Shaping a nanobody to a strand surface of FlaG

A surface made largely of beta strands poses a chemical problem: greasy side chains need covering, while the polar groups between them need partners to replace the water a binder displaces. This site on the flagellar protein FlaG from Acidaminococcus combines such strands with neighbouring loops and an acidic stretch of helix. All structures and binding outcomes here are computed, not measured.

Target: MTNMKHRDPKTDDIYMISDRKGWRKTREGQKMTLELNEEQRAELARLQALDAKQKARVLELLENTLSAADVHVFLTLDDSKETVTISYLESCKPNKVVNINLDNPMAMLVDIFKSAGRDLLEEA

Starting nanobody: QVQLQESGGGLVQAGGSLRLSCAASGSDFDIEEAGWYRQAPGKQREFVAISHDTSTKYAGSVKGRFTISRDNAKNTVYLQMNSLEPEDTAVYYCNVQIDDDAYWGQGTQVTVSA

Co-folded model of the target and the binder:
């Protein structure tokens, strides 16, 4: 239950900012991260790990959606490098690496299609 | 400089098992991605399995029967093939990506008799 009354108010502020708009990429977000104490850094890491899990799930769903359109790829998230690798399972052309930065899952999808949309269309 | 040595193929009866190996040798390197593909006579090469970091994916026709794995200490990639069917008969190729270059093995024949 994410609406627990024991949540630290400052941690809630960090979570809301970091979850919504790619805040971790902004100058303000980076400065606030450097000012965090150990507890706050641990909570931010927990929130970032949850975000990475959501991204991985979204990529799995995208793989399935593309497969239904006869586009066969394997999408691999490396959240620490802030990349998604596209492996082409039938054409075997070179892998495509897409920089996603610390985007939320929706922004990640936008980055993928901006960078690789033409390549994916060619697989169809 | 990277050399791939495939082994483990052969003749097996339907329902049997085989384990294919693909050993990479050369200078120091990290295998980022490894995969197995196969080509049956008169057919196009098709995807079988892929491993990238800790994630894996399988072709639908082999899911649940085949398992890709890696031994990082030996720089070796494996394909464990269980419950083999005559339709699995093909030349199997390993593919690895090292330092942004892709390498292919020479292929190993797997023949599954009825």
């Amino acid at each position: 239950m994410t609406n627990m009354k024991h949540r630290d108010p400052k941690t809630d502020d960090i979570y809301m900012i970091s979850d919504r708009k790619g805040w971790r990429k902004t100058r303000e977000g980076q400065k606030m991260t450097l000012e965090l104490n150990e507890e706050q850094r641990a909570e931010l890491a927990r929130l970032q790990a949850l975000d990475a899990k959501q991204k991985a799930r979204v990529l799995e769903l995208l793989e399935n959606t593309l497969s239904a359109a006869d586009v066969h790829v394997f999408l691999t998230l490396d959240d620490s490098k802030e990349t998604v690798t596209i492996s082409y399972l039938e054409s075997c052309k070179p892998n495509k690496v897409v920089n996603i930065n610390l985007d939320n899952p929706m922004a990640m999808l936008v980055d993928i299609f901006k960078s690789a949309g033409r390549d994916l269309l060619e697989e169809a | 400089q990277v050399q791939l040595q495939e082994s483990g193929g052969g003749l097996v009866q339907a329902g049997g098992s085989l384990r294919l190996s693909c050993a990479a040798s050369g200078s120091d390197f990290d295998i980022e991605e490894a995969g197995w593909y196969r080509q049956a006579p008169g057919k196009q090469r098709e995807f079988v399995a892929i491993s990238h970091d800790t994630s894996t994916k399988y072709a639908g026709s082999v899911k649940g029967r085949f398992t890709i794995s890696r031994d990082n200490a030996k720089n070796t990639v494996y394909l464990q093939m269980n419950s083999l069917e005559p339709e699995d008969t093909a030349v199997y190729y390993c593919n690895v990506q090292i330092d942004d270059d892709a390498y292919w093995g020479q292929g190993t024949q797997v023949t599954v008799s009825a």

Numbering is sequential along each chain, with no antibody scheme applied. Each round changes the template, the best design so far, and is compared with it.

Round 1 makes D100Y in CDR3, where Asp100 has no steady target contact. Under this variant, interaction with the target is predicted to be favoured, and it becomes the template. Tyr100 has no steady partner either, so the contacts do not explain the gain.

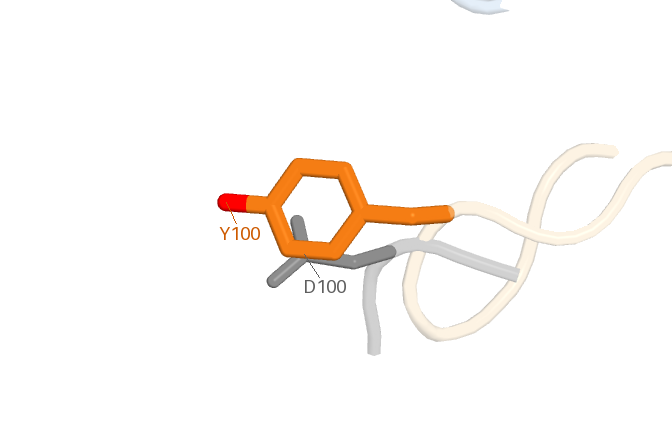
D100Y, with no target residue near enough to draw; close-ups show old side chains in gray, new ones in orange and target residues in blue. In every panel, a dashed line is a polar contact in that particular model; a bond that most other predictions lack is treated as absent in the text.

Round 2 makes I50N in CDR2, where Ile50 rests against the target's Phe74 and Leu89. The binder is now predicted to bind far less readily, and the template stands. No reliable pose emerges, probably because a polar amide is a poor cover for two hydrophobic side chains.

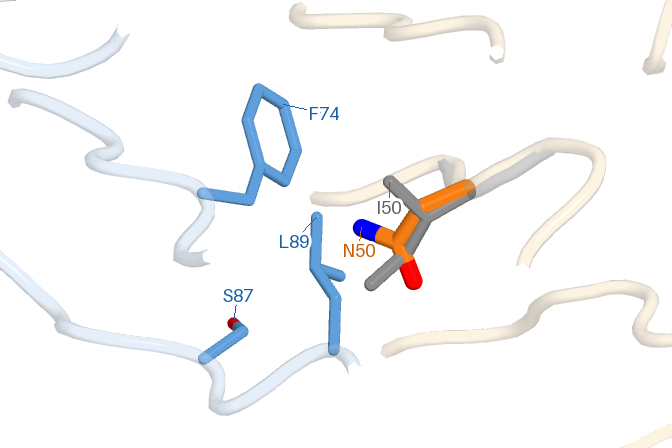
I50N, laid onto the template's pose, beside target Phe74, Ser87 and Leu89.

Round 3 makes H52L, replacing a CDR2 histidine that lies against the target's Phe74, Thr76 and Thr85. Think of it as a large predicted downgrade, which is dropped. The model cannot place the binder with confidence. Leucine may lack the flat, partly polar shape that suits a phenyl ring and two threonines.

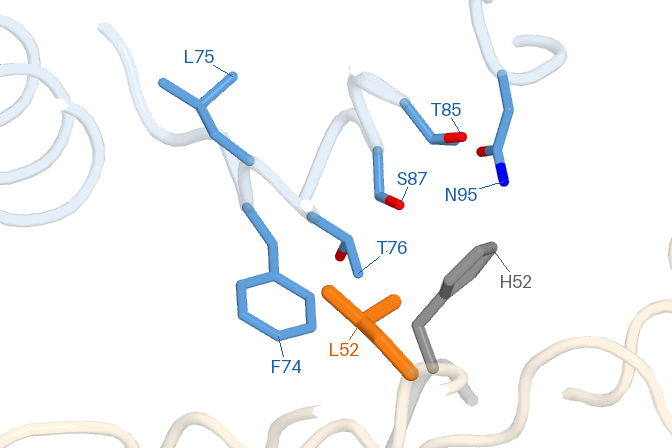
H52L, laid onto the template's pose, near target Phe74, Thr76 and Thr85.

Round 4 combines E33Q, H52Y and S55P. Glu33 in CDR1 hydrogen-bonds to the target's Ser87 and Asn95, His52 sits as before, and Ser55 only grazes Phe74 and Thr76. Our model suggests that the trio greatly hinders recognition, so it is discarded. The pose is uncertain. Tyrosine's bulk or proline's rigid backbone could disturb CDR2, but no change is isolated.

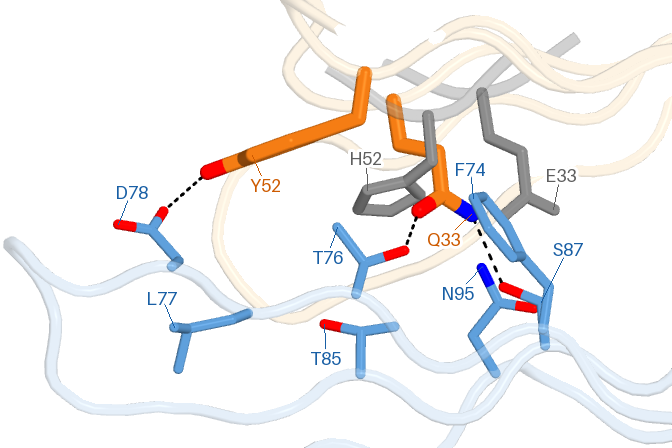
H52Y and E33Q, with target Phe74, Thr76, Thr85, Ser87 and Asn95.

Round 5 pairs E33Q with Q97W. Glu33 bonds to the target's Ser87 and Asn95, and Gln97 in CDR3 also bonds to Asn95. Interaction is predicted to be favoured, and both changes enter the template. Gln33 keeps both hydrogen bonds, so these apparently need no charge. Trp97 trades its predecessor's bond for packing against Asn95, and the binder's Tyr37 gains a bond to the backbone of target Leu89. This round cannot divide the credit.

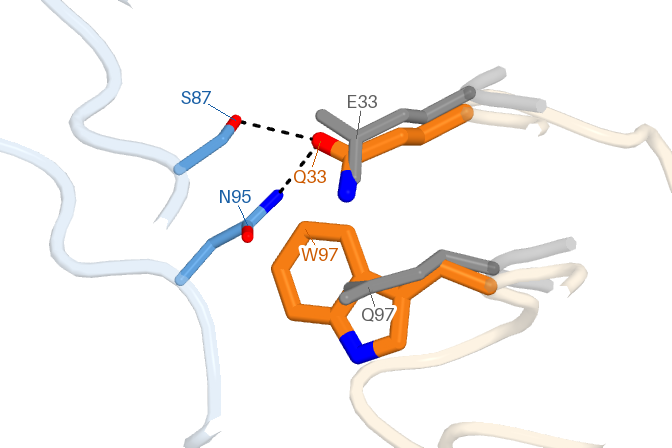
E33Q and Q97W, with target Ser87 and Asn95.

Round 6 makes A102H in CDR3, where alanine has no lasting contact. The binder is now expected to bind more readily, and His102 is kept. It leans on the target's Pro94 and hydrogen-bonds to both the side chain and backbone of Asn95, plausibly reaching a loop that alanine could not. Trp97 now also touches target Thr85 and Val97, and the binder's Arg45 meets Cys92, although Tyr37 and Arg45 each lose a bond to the target's backbone.

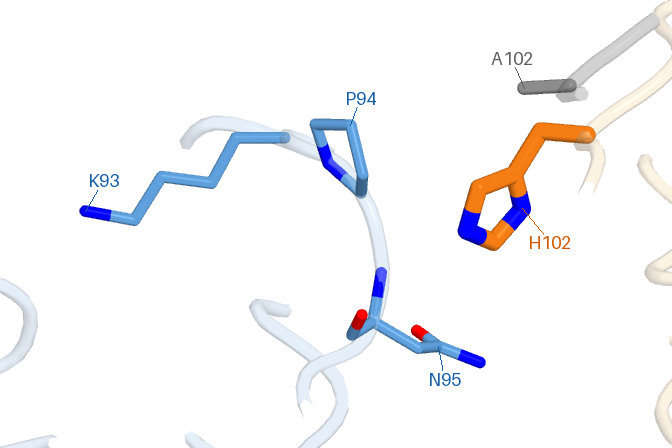
A102H, with target Lys93, Pro94 and Asn95.

Round 7 makes H52W at the histidine covering the target's Phe74, Thr76 and Thr85. Think of this as a predicted downgrade; the template stays. Tryptophan touches the same three residues, but Trp97 loses target Thr85 and His102 loses its backbone bond to Asn95. The larger ring may nudge the binder out of position.

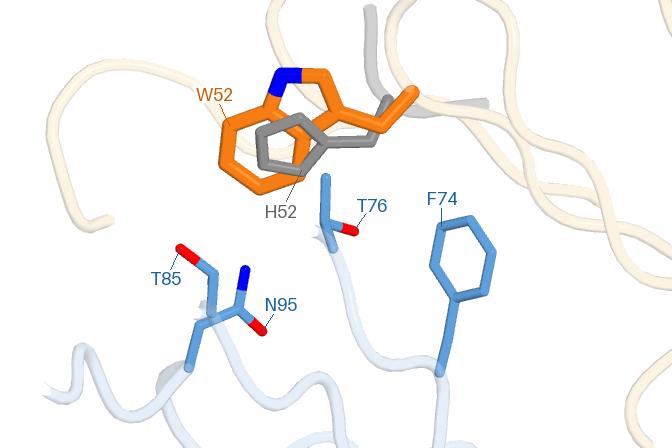
H52W, with target Phe74, Thr76, Thr85 and Asn95.

Round 8 makes D28S at a CDR1 aspartate with no steady partner on the target. Our model suggests that recognition is essentially unaffected, and the change is not kept. Serine also stays clear of the target, which probably explains the indifference.

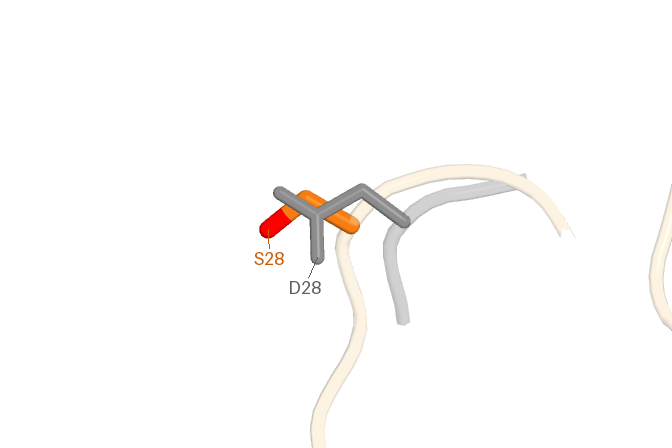
D28S, with no target residue near enough to draw.

Round 9 makes T56I in CDR2, where Thr56 just brushes the target's Phe74. Under this variant, predicted interaction is about the same, so Thr56 remains. Isoleucine makes the same glancing contact, and its greasier surface likely has little to cover.

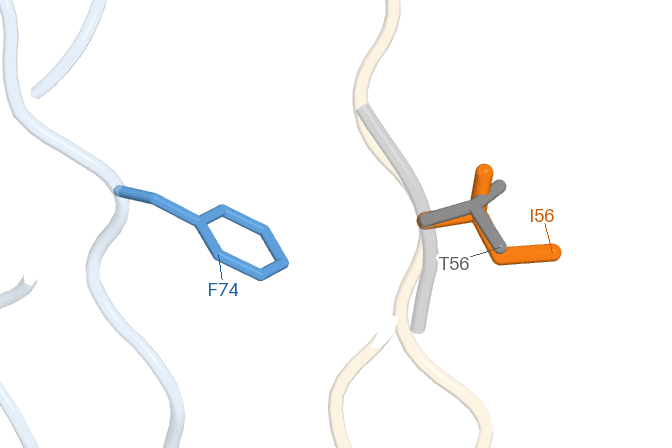
T56I, beside target Phe74.

Round 10 combines H52W, T54E and S55K. His52 covers its usual patch, Thr54 has no steady contact, and Ser55 rests on the target's Phe74. The binder is predicted to bind much as before, and the template is unchanged. Trp52 keeps the patch and Glu54 finds no partner. Lys55 packs against Phe74, forms a salt bridge with target Glu63 and bonds to the backbone of Leu75. The binder's Lys57 gains a backbone bond to target Val73, but Trp97 loses Thr85 and Val97, so gains and losses may cancel.

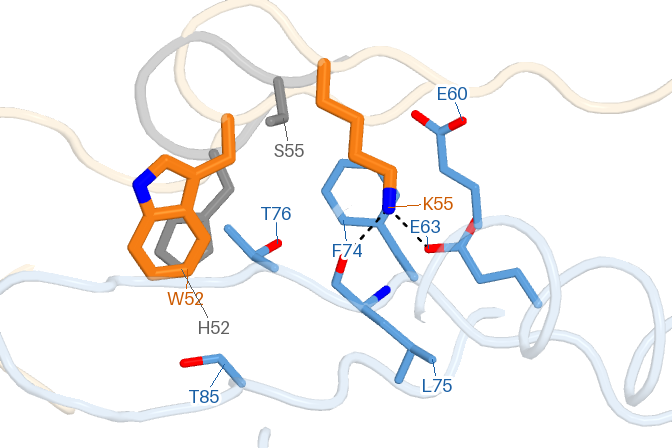
H52W and S55K, with target Glu63, Phe74, Leu75, Thr76 and Thr85.

Round 11 makes K57F in CDR2. Lys57 forms a salt bridge with the target's Glu63 and lies across Phe74 and Leu89. Think of this as a large downgrade in predicted binding, and it is rejected. Phenylalanine keeps both packing contacts but cannot form the bridge, suggesting that lysine's charged tip matters here.

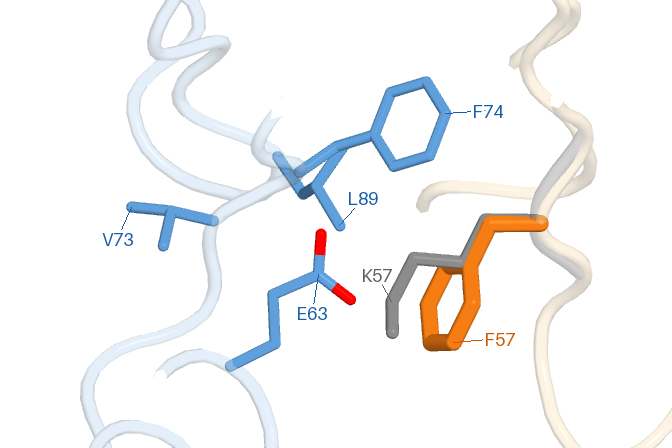
K57F, with target Glu63, Val73, Phe74 and Leu89.

Round 12 pairs H52W with S55K, at two residues that both touch the target's Phe74. Our model suggests little effect on recognition, and the template holds. Trp52 and Lys55 repeat their round 10 contacts, so T54E seems to have mattered little. Since H52W alone fares worse, Lys55 appears to offset its cost.

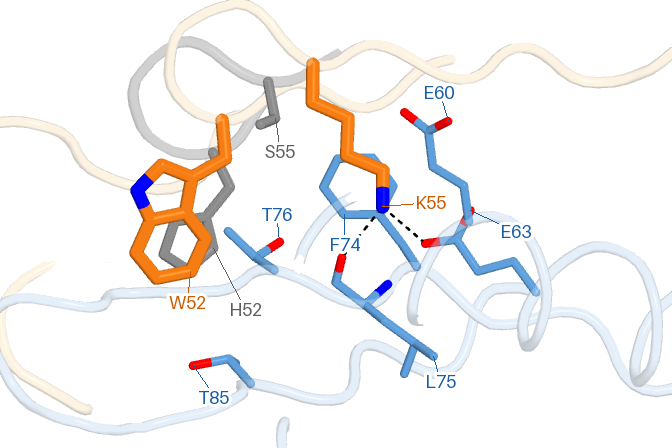
H52W and S55K, near target Glu60, Glu63, Phe74 and Leu75.

Round 13 makes the reversion W97Q, removing a ring that spans the target's Thr85, Asn95 and Val97. Interaction is predicted to be disfavoured, so Trp97 stays. Glutamine touches only Asn95. His102 shifts from target Pro94 to Cys92, and Tyr100 loses a contact it has acquired with Val97. Tryptophan's breadth probably both covers the strands and steadies CDR3.

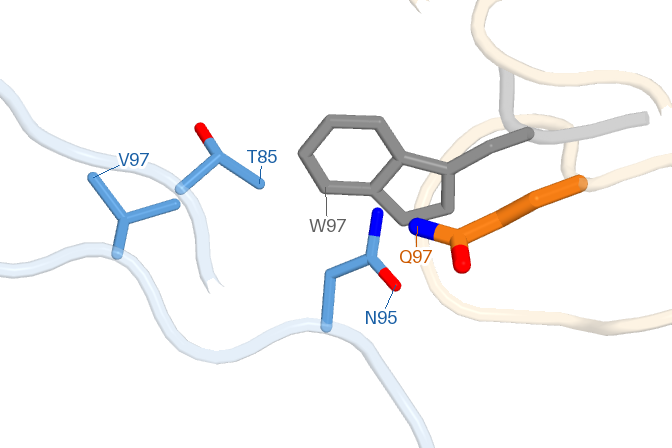
W97Q, with target Thr85, Asn95 and Val97.

Round 14 makes H52R, again over the target's Phe74, Thr76 and Thr85. The binder is now expected to bind far less readily, and His52 is retained. No dependable pose is found. Given the leucine and tryptophan results, this spot seems to prefer a compact polar ring to branched, bulky or long charged side chains.

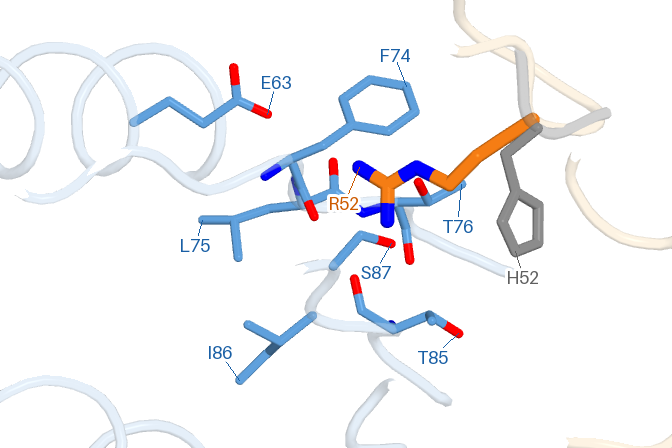
H52R, laid onto the template's pose, near target Phe74, Thr76 and Thr85.

Round 15 combines D53N, S55K and D101R. Asp53 sits near the target's like-charged Asp78, Ser55 touches Phe74, and Asp101 has no steady contact. Think of the set as a predicted upgrade, with all three carried forward. Asn53 removes the charge clash and skims target Thr76 and Leu77. Lys55 again engages Glu63, Phe74 and the Leu75 backbone, and Lys57 bonds to the Val73 backbone. Arg101 finds no partner. Better charge matching is a likely reason, though the credit cannot be split.

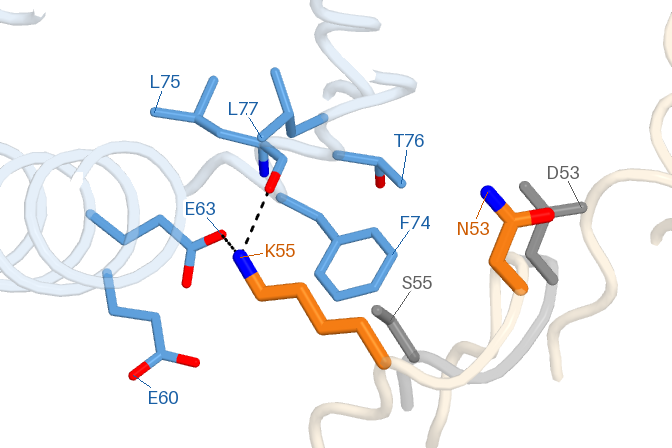
S55K and D53N, with target Glu63, Phe74, Leu75, Thr76 and Leu77.

Round 16 pairs W97Q with H102Q. Trp97 covers the target's Thr85, Asn95 and Val97, while His102 packs against Pro94 and Asn95 and bonds to the latter. Our model suggests that the pair hinders recognition, and neither is kept. Gln102 reproduces histidine's contacts, but Gln97 offers only a bond to Asn95, and Lys57 loses its links to target Glu63 and Val73. Round 13 makes the missing tryptophan the likelier cause.

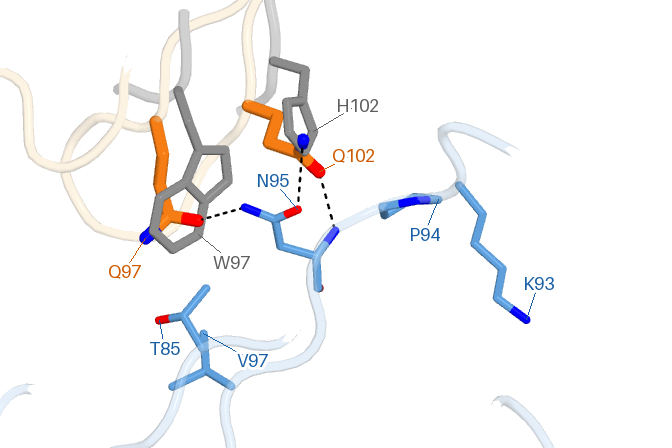
H102Q and W97Q, with target Thr85, Pro94, Asn95 and Val97.

The best design is the round 15 template, carrying E33Q, D53N, S55K, Q97W, D100Y, D101R and A102H. It is predicted to bind far better than the start, with a confidently modelled interface.

Final nanobody: QVQLQESGGGLVQAGGSLRLSCAASGSDFDIEQAGWYRQAPGKQREFVAISHNTKTKYAGSVKGRFTISRDNAKNTVYLQMNSLEPEDTAVYYCNVWIDYRHYWGQGTQVTVSA

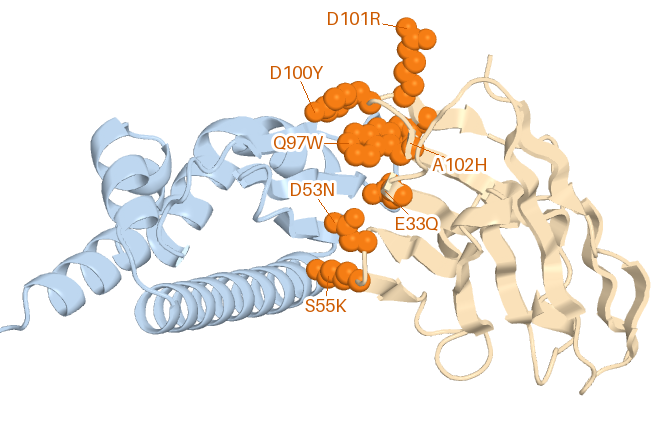
The final complex, with the target pale blue, the binder pale orange and side chains that differ from the start as orange spheres.

For this target, the predictions favour hydrophobic Ile50 over FlaG's Phe74 and Leu89, with compact His52 alongside. They favour lysines at binder positions 55 and 57, whose stems cover Phe74 while their tips reach Glu63. Nearby, they favour broad Trp97 across the target's Thr85, Asn95 and Val97, and hydrogen-bonding side chains at binder positions 33 and 102 around Asn95. The framework's Phe47 adds cover for target Leu89, and Tyr37, Arg45 and Trp104 surround Cys92. The predictions argue against a polar amide at 50, replacing His52, losing the charge at 57, shrinking Trp97 and, more tentatively, placing an acid at 53 beside the target's Asp78.